Reading substitutions in a RecX minibinder

The starting design is an 88-residue minibinder that rests its second and third helices against its target, the regulatory protein RecX from Bacillota. Every structure and binding outcome here is a prediction, with no affinity experiment behind it.

Target sequence: MTPPRSALTYALTLLGRRDYSTFEIEEKLKGKGYPLEEISTAVGRLREWNYLDDKKYIRRQIDKYRTAHKSRTYIRQRLKLAGLEPILVDESLNRWYSPTQEREVIRYWWEKCFNAQTAAPEKKLIMRWARRLYAAGFPGEEIRPYLNNDQES

Starting binder sequence: GMTPAEMRAEADRLLEAFKRVKNKEDAEVAQDATNRLDRQLDAVPPGDISEADYRSLERSIHELKEKFILFMARVYRAEERRRGRRGR

Modelled complex:
């Protein structure tokens, strides 16, 4: 039996492949069976080296998901699962993926779905599109104008 | 503080310098410079840098950190394997 890798060496291997939050690294190390004291020491070292930085992790995930045209709600849920504090996530979202930018993402999906057509889309296609966006976490208040049956007097 | 153009030049310099990193001490020097660049980028007010320039620099800094992480992983793996062979 070869000696097992230390928690630090294993964590460095994980971080070399992609980003992780502190919580995700801790959960990976726990799952491998490392003692809690060894995990704490490794995480402390990684933070000292700036290899773990949850504020940077949040920012990079927001940029990634915004570029992939995801909703702010989707991002919030993903970051909650990664163990990030909601207040910190909301501060970063407000700075780097504002509600105004999210409205533009909704318009992007509208144009991608319907802009190649020469005629106005059928109402049932618009309703299907709206249900998909709502299920994807986009706010109903921002989807509703596209339904266009609420003609104001 | 540094201008976005100066930060771009520093990021490029560090990417080239990584090719010459041969040992832990060289890696630590390059890591410190990368961290200083990262702090400079973080200090830039949003209106003072374009979105495109910010994202480009952030990607380069992230790439540098990944290169140094992988280098350090190799160093520590080799050290642990030597201890395993001596663990008699």
């Amino acid at each position: 039996m070869t000696p097992p890798r230390s928690a630090l060496t294993y964590a460095l291997t994980l971080l070399g492949r992609r980003d992780y939050s502190t919580f995700e690294i801790e959960e990976k190390l726990k799952g491998k069976g490392y003692p809690l004291e060894e995990i704490s020491t490794a995480v402390g070292r990684l933070r000292e080296w700036n290899y773990l930085d949850d504020k940077k992790y949040i920012r990079r995930q927001i940029d990634k998901y915004r570029t992939a045209h995801k909703s702010r709600t989707y991002i919030r849920q993903r970051l909650k699962l990664a163990g990030l504090e909601p207040i910190l996530v909301d501060e970063s979202l407000n700075r780097w993926y504002s509600p105004t930018q999210e409205r533009e993402v909704i318009r992007y999906w509208w144009e991608k779905c319907f802009n190649a057509q020469t005629a106005a889309p059928e109402k049932k296609l618009i309703m299907r599109w709206a249900r998909r966006l709502y299920a994807a976490g986009f706010p109903g208040e921002e989807i509703r104008p596209y339904l266009n049956n609420d003609q104001e007097s | 503080g540094m201008t976005p153009a100066e930060m771009r030049a520093e990021a490029d310099r560090l990417l080239e310098a990584f090719k010459r990193v041969k040992n832990k001490e060289d890696a630590e020097v390059a890591q410190d410079a990368t961290n200083r660049l990262d702090r400079q980028l973080d200090a830039v007010p949003p209106g003072d840098i374009s979105e495109a320039d910010y994202r480009s620099l952030e990607r380069s800094i992230h790439e540098l950190k990944e290169k140094f992480i992988l280098f350090m992983a190799r160093v520590y793996r080799a050290e642990e394997r030597r201890r395993g062979r001596r663990g008699r």

The binder's Ile69, Ala73 and Tyr76 cover a hydrophobic patch formed by target Leu8, Leu12, Leu15, Trp49 and Tyr51. Acidic binder residues pair with the target's Lys56, Arg59, Arg60 and Arg66. Each step is compared with the running best, initially this design.

Tighter or looser binding with arginine in place of binder Tyr54?

Result: Looser, by prediction. The tyrosine, on helix 3, lies against target Arg59 and hydrogen-bonds to it. The variant cannot be placed reliably, so its contacts are unknown, though a positive charge beside that arginine may be unwelcome in this design.

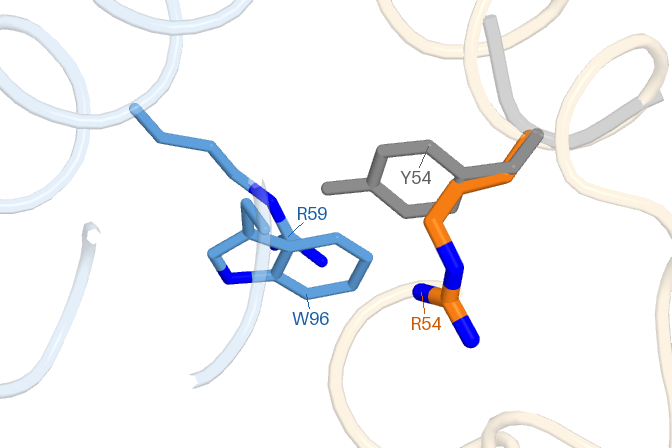
Arginine in place of Tyr54, overlaid on the earlier pose near target Arg59 and Trp96, with the old side chain gray, the new one orange and target residues blue. Only one of the repeated predictions is pictured each time, with dashes for its possible hydrogen bonds; the text goes by what most predictions agree on, which may be fewer bonds.

Is isoleucine in place of binder Tyr54, with phenylalanine in place of Leu70, an upgrade?

Result: No, a predicted downgrade. Isoleucine cannot supply tyrosine's hydrogen bond to target Arg59, and phenylalanine adds bulk where leucine meets target Gly16. No dependable pose emerges, and neither substitution can be blamed alone.

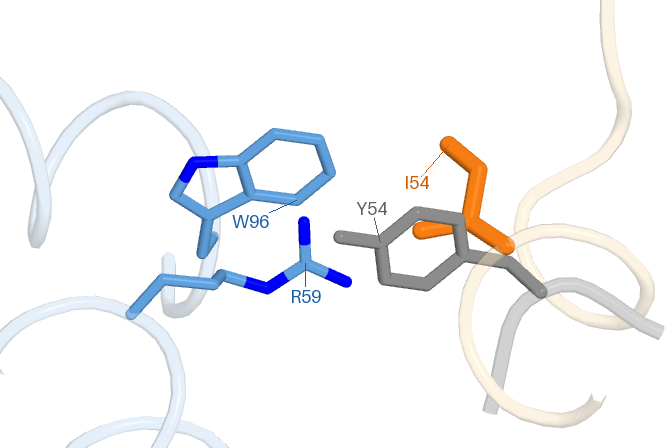
Isoleucine in place of Tyr54, with target Arg59 and Trp96.

Can I put leucine in place of binder Gln31 and alanine in place of Arg77 without losing binding?

Result: Yes, predicted binding improves greatly, and this becomes the running best. On helix 2, glutamine's hydrogen bond to target Tyr51 gives way to leucine packing against target Trp49. On helix 3, alanine only grazes target Thr9 but removes a positive charge near target Arg5. Binder Asn35 and Lys65 also gain hydrogen bonds to the target backbone. Hydrophobic packing, reduced repulsion or both could be responsible.

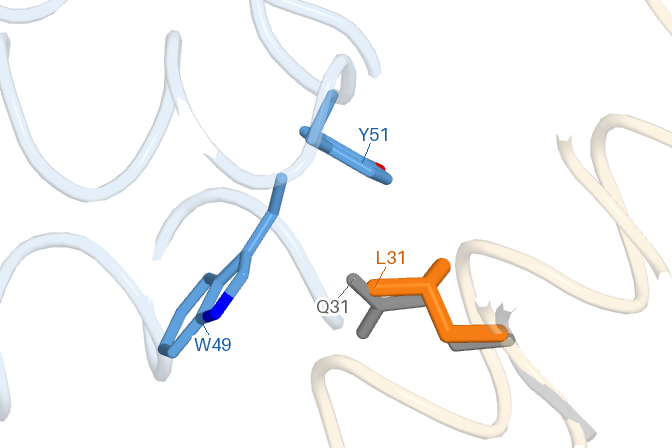
Leucine in place of Gln31, with target Trp49 and Tyr51.

What is the expected affinity change with glutamine in place of binder Asp42 and aspartate in place of Arg55?

Result: A large decrease. Asp42 forms salt bridges with target Lys56 and Arg59, and Arg55 with target Asp63. The variant's placement is uncertain, but neutralizing one partner and reversing the other's charge plausibly spoils these pairings.

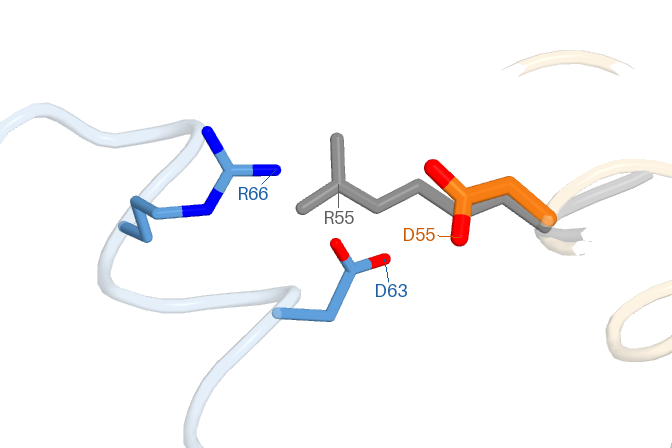
Aspartate in place of Arg55, overlaid on the earlier pose near target Asp63 and Arg66.

Tighter or looser with aspartate in place of binder Leu70?

Result: Much looser, as modelled, with no reliable pose. Leucine covers target Gly16, where the lack of a side chain exposes the helix surface. A carboxylate there would probably shed water without gaining a partner.

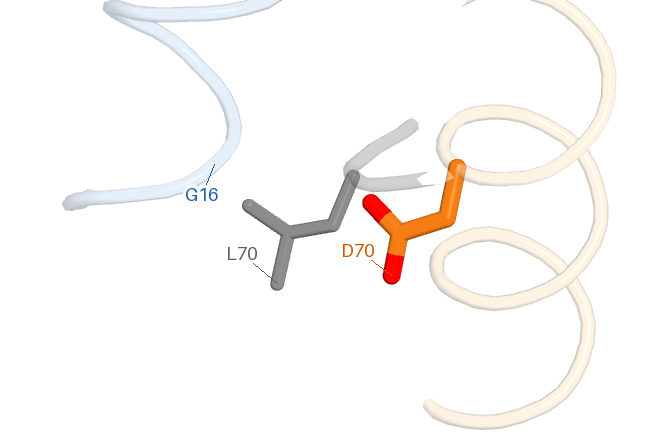
Aspartate in place of Leu70, with target Gly16.

Is valine in place of binder Asp38, with glutamate in place of Leu70, an upgrade?

Result: No, a large predicted downgrade. Valine cannot keep the salt bridge to target Lys56, and an acid again replaces the leucine over target Gly16. Either could hurt, and the modelled complex is too uncertain to show new contacts.

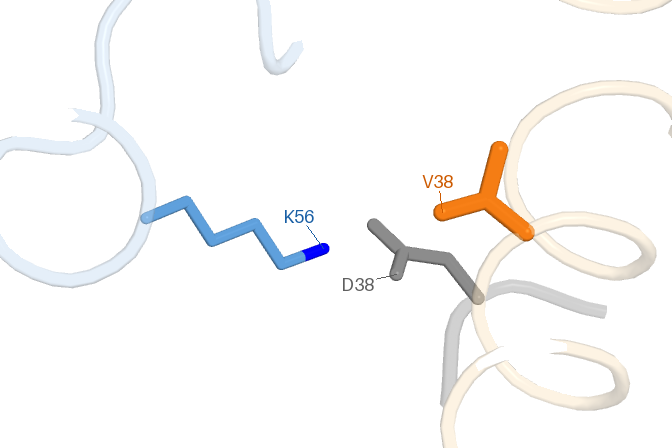
Valine in place of Asp38, with target Lys56.

Can I order aspartate in place of binder Phe68 without worrying about binding?

Result: Yes, binding is expected to improve, and the substitution joins the running best. This helix 3 position trades packing against target Trp49 for a hydrogen bond to target Tyr51, which binder Leu31 now touches too. Some contacts disappear, including those of binder His62 and Lys65 with that tyrosine, but a small hydrogen-bond acceptor seems to suit this spot better than a large ring.

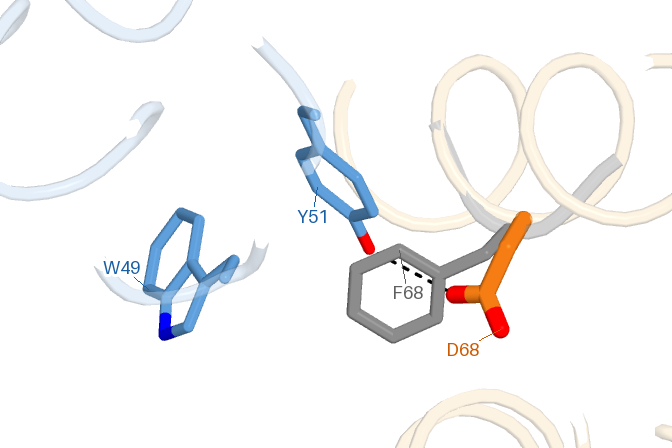
Aspartate in place of Phe68, with target Trp49 and Tyr51.

What affinity change is expected with methionine in place of binder Phe18 and proline in place of Glu25?

Result: None to speak of, so the running best stands. These positions, on helices 1 and 2, have no lasting contact with the target before or after. Elsewhere, binder Glu58 switches its salt bridge from target Arg60 to Arg59.

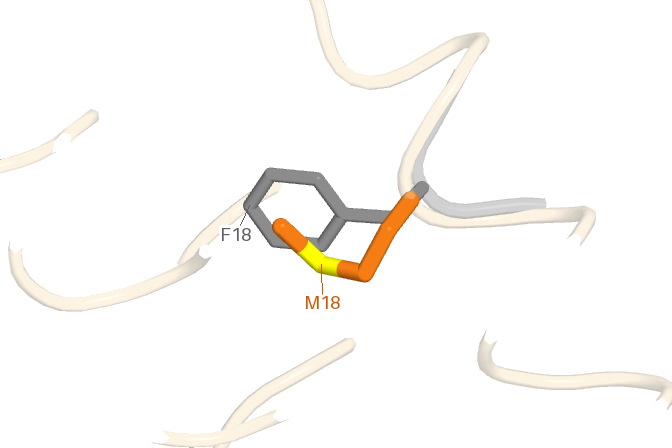
Methionine in place of Phe18, with no target residue near enough to draw.

Tighter or looser with methionine in place of both binder Arg59 and Glu80?

Result: Far looser, by prediction. The arginine's salt bridge to target Asp63 vanishes, as do the glutamate's hydrogen bonds to target Ser6 and Thr9. Neither methionine settles against the target, suggesting that at least one site needs its polar partner.

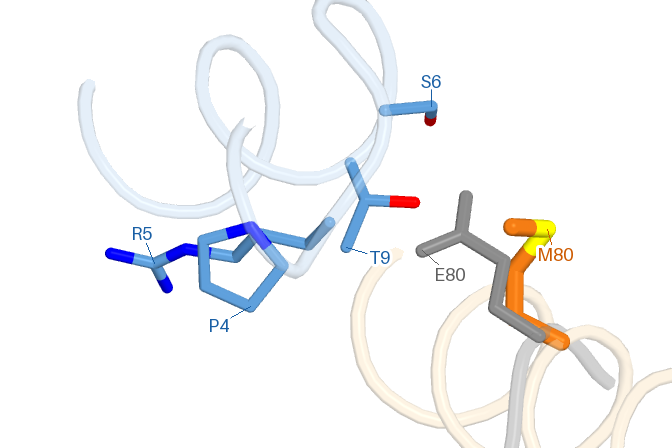
Methionine in place of Glu80, with target Pro4, Arg5, Ser6 and Thr9.

Is glutamine in place of binder Leu31, with lysine in place of Arg55, an upgrade?

Result: No, a computed downgrade. Lysine keeps the salt bridge to target Asp63, while glutamine still touches target Trp49 and Tyr51 and hydrogen-bonds to the latter. However, binder Asn35 and Lys65 lose their hydrogen bonds to the target backbone. Those arrived in the step that brought Leu31, hinting that leucine helps seat the binder.

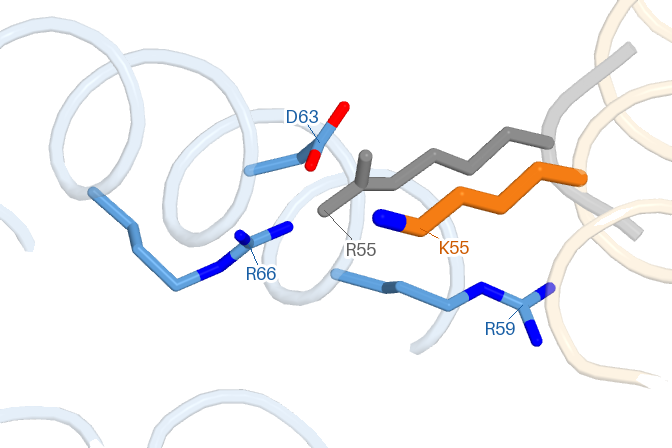
Lysine in place of Arg55, with target Arg59, Asp63 and Arg66.

Can I use asparagine in place of binder Asp68 and phenylalanine in place of Met72 without losing binding?

Result: No, predicted binding drops sharply. Asparagine retains the hydrogen bond to target Tyr51, and phenylalanine, like methionine, only brushes target Leu12 and Tyr51. Binder Asn35 loses its bond to the backbone of target Trp49, but the contacts hardly explain so large a fall.

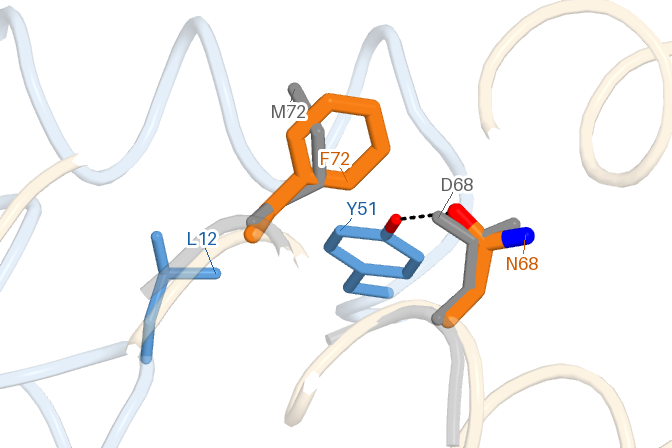
Asparagine in place of Asp68 and phenylalanine in place of Met72, with target Leu12 and Tyr51.

What is the expected affinity change with glutamine in place of binder Glu51 and tyrosine in place of Leu70?

Result: Essentially none, and neither is kept. Position 51 gives up its salt bridge to target Arg66 for a faint contact with target Gln101, and tyrosine only skims target Gly16. Binder Glu58 also loses a salt bridge, but new bonds from binder Asp42 and Tyr54 to target Arg59 may compensate.

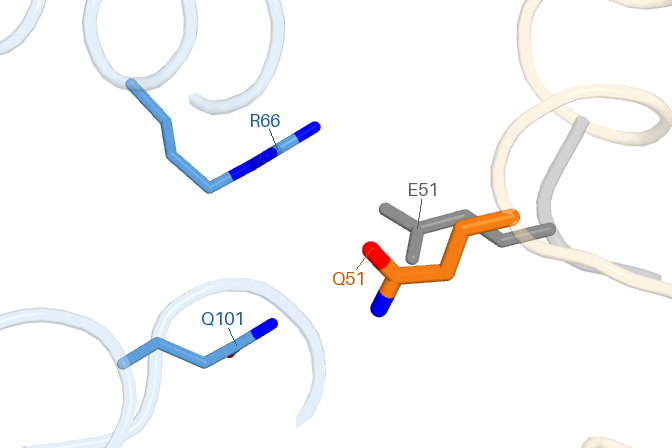
Glutamine in place of Glu51, with target Arg66 and Gln101.

Tighter or looser with tyrosine in place of binder Ile69 and serine in place of Leu70?

Result: Much looser, as computed. Isoleucine nestles among target Leu12, Leu15 and Tyr51. Tyrosine reaches the target's Gly16 and Tyr51 backbone but leaves Leu12, while serine scarcely meets Gly16. Poorer hydrophobic fit at either position may outweigh the added polar contacts.

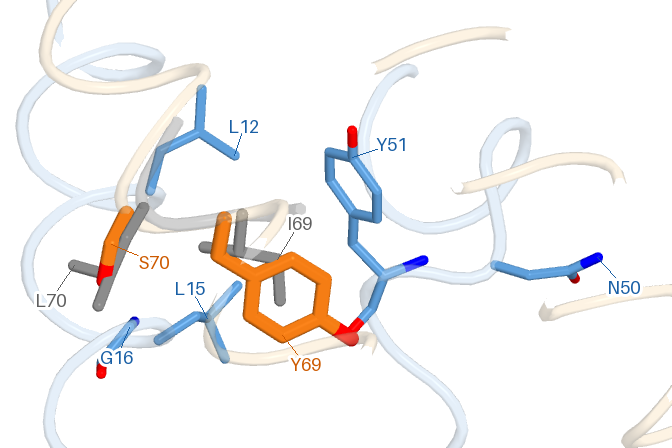
Tyrosine in place of Ile69 and serine in place of Leu70, with target Leu12, Leu15, Gly16 and Tyr51.

Is valine in place of binder Ile69 an upgrade?

Result: No, more of a predicted sidegrade, so isoleucine stays. Valine touches the same target residues, Leu12, Leu15 and Tyr51, so a slightly smaller branched side chain apparently suffices.

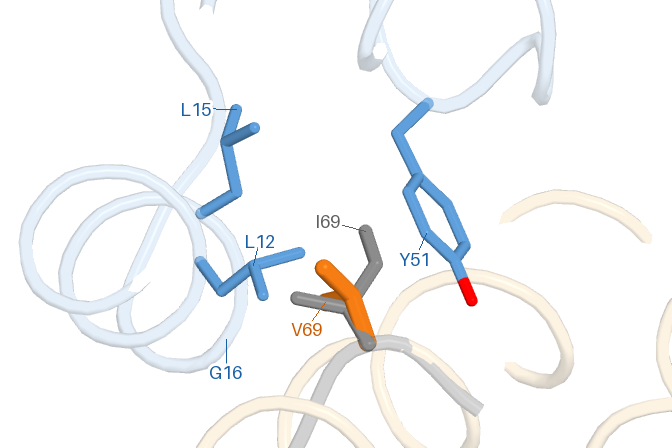
Valine in place of Ile69, with target Leu12, Leu15, Gly16 and Tyr51.

Can I order arginine in place of both binder Tyr54 and Glu66 without risking binding?

Result: Yes, binding is predicted to improve, and both enter the running best. Glu66 has no stable target contact, whereas arginine there hydrogen-bonds to the backbone of target Leu15 and Arg17, lies along Gly16 and Arg18, and pairs with Asp19. Binder Arg54 keeps tyrosine's contact with target Trp96 but sits near the like charge of target Arg95. Since that substitution alone fared worse in the starting design, position 66 probably supplies the gain, though it is never tested alone.

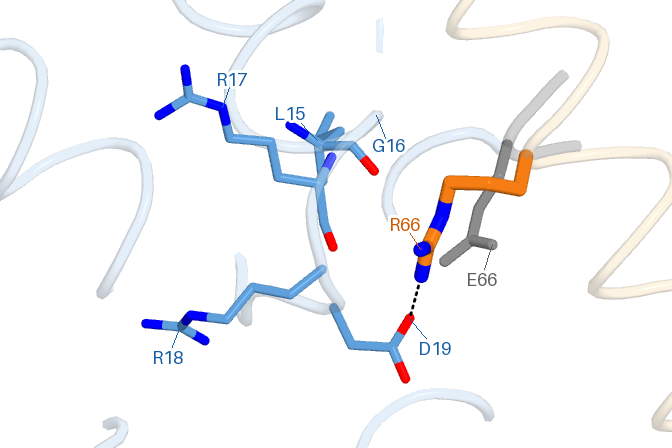
Arginine in place of Glu66, with target Leu15, Gly16, Arg17, Arg18 and Asp19.

The overall best carries Leu31, Arg54, Arg66, Asp68 and Ala77. It has a confidently modelled interface and is predicted to bind far better than the start.

Final binder sequence: GMTPAEMRAEADRLLEAFKRVKNKEDAEVALDATNRLDRQLDAVPPGDISEADRRSLERSIHELKRKDILFMARVYAAEERRRGRRGR

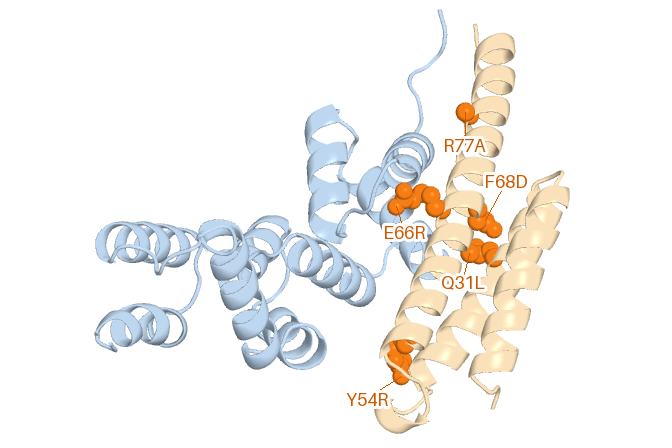
The final complex, with the target pale blue, the binder pale orange and side chains that differ from the start as orange spheres.

Against this target, the predictions favor a hydrophobic center surrounded by matched polar groups. On the binder, that means leucine at 31, isoleucine or valine at 69, and Ala73 and Tyr76 over the target's leucines and aromatic rings. Around them, the favored designs have aspartate at 68 for target Tyr51, arginine at 66 for the target's Asp19 loop, and a small neutral residue at 77. They retain acids at 38, 42 and 58 facing target Lys56 and Arg59, Arg55 facing target Asp63, and Glu80 facing target Ser6 and Thr9. The predictions argue against an acid at binder position 70 and, with the caution due to paired substitutions, against added bulk at 69 or 72 and stripping away those polar partners.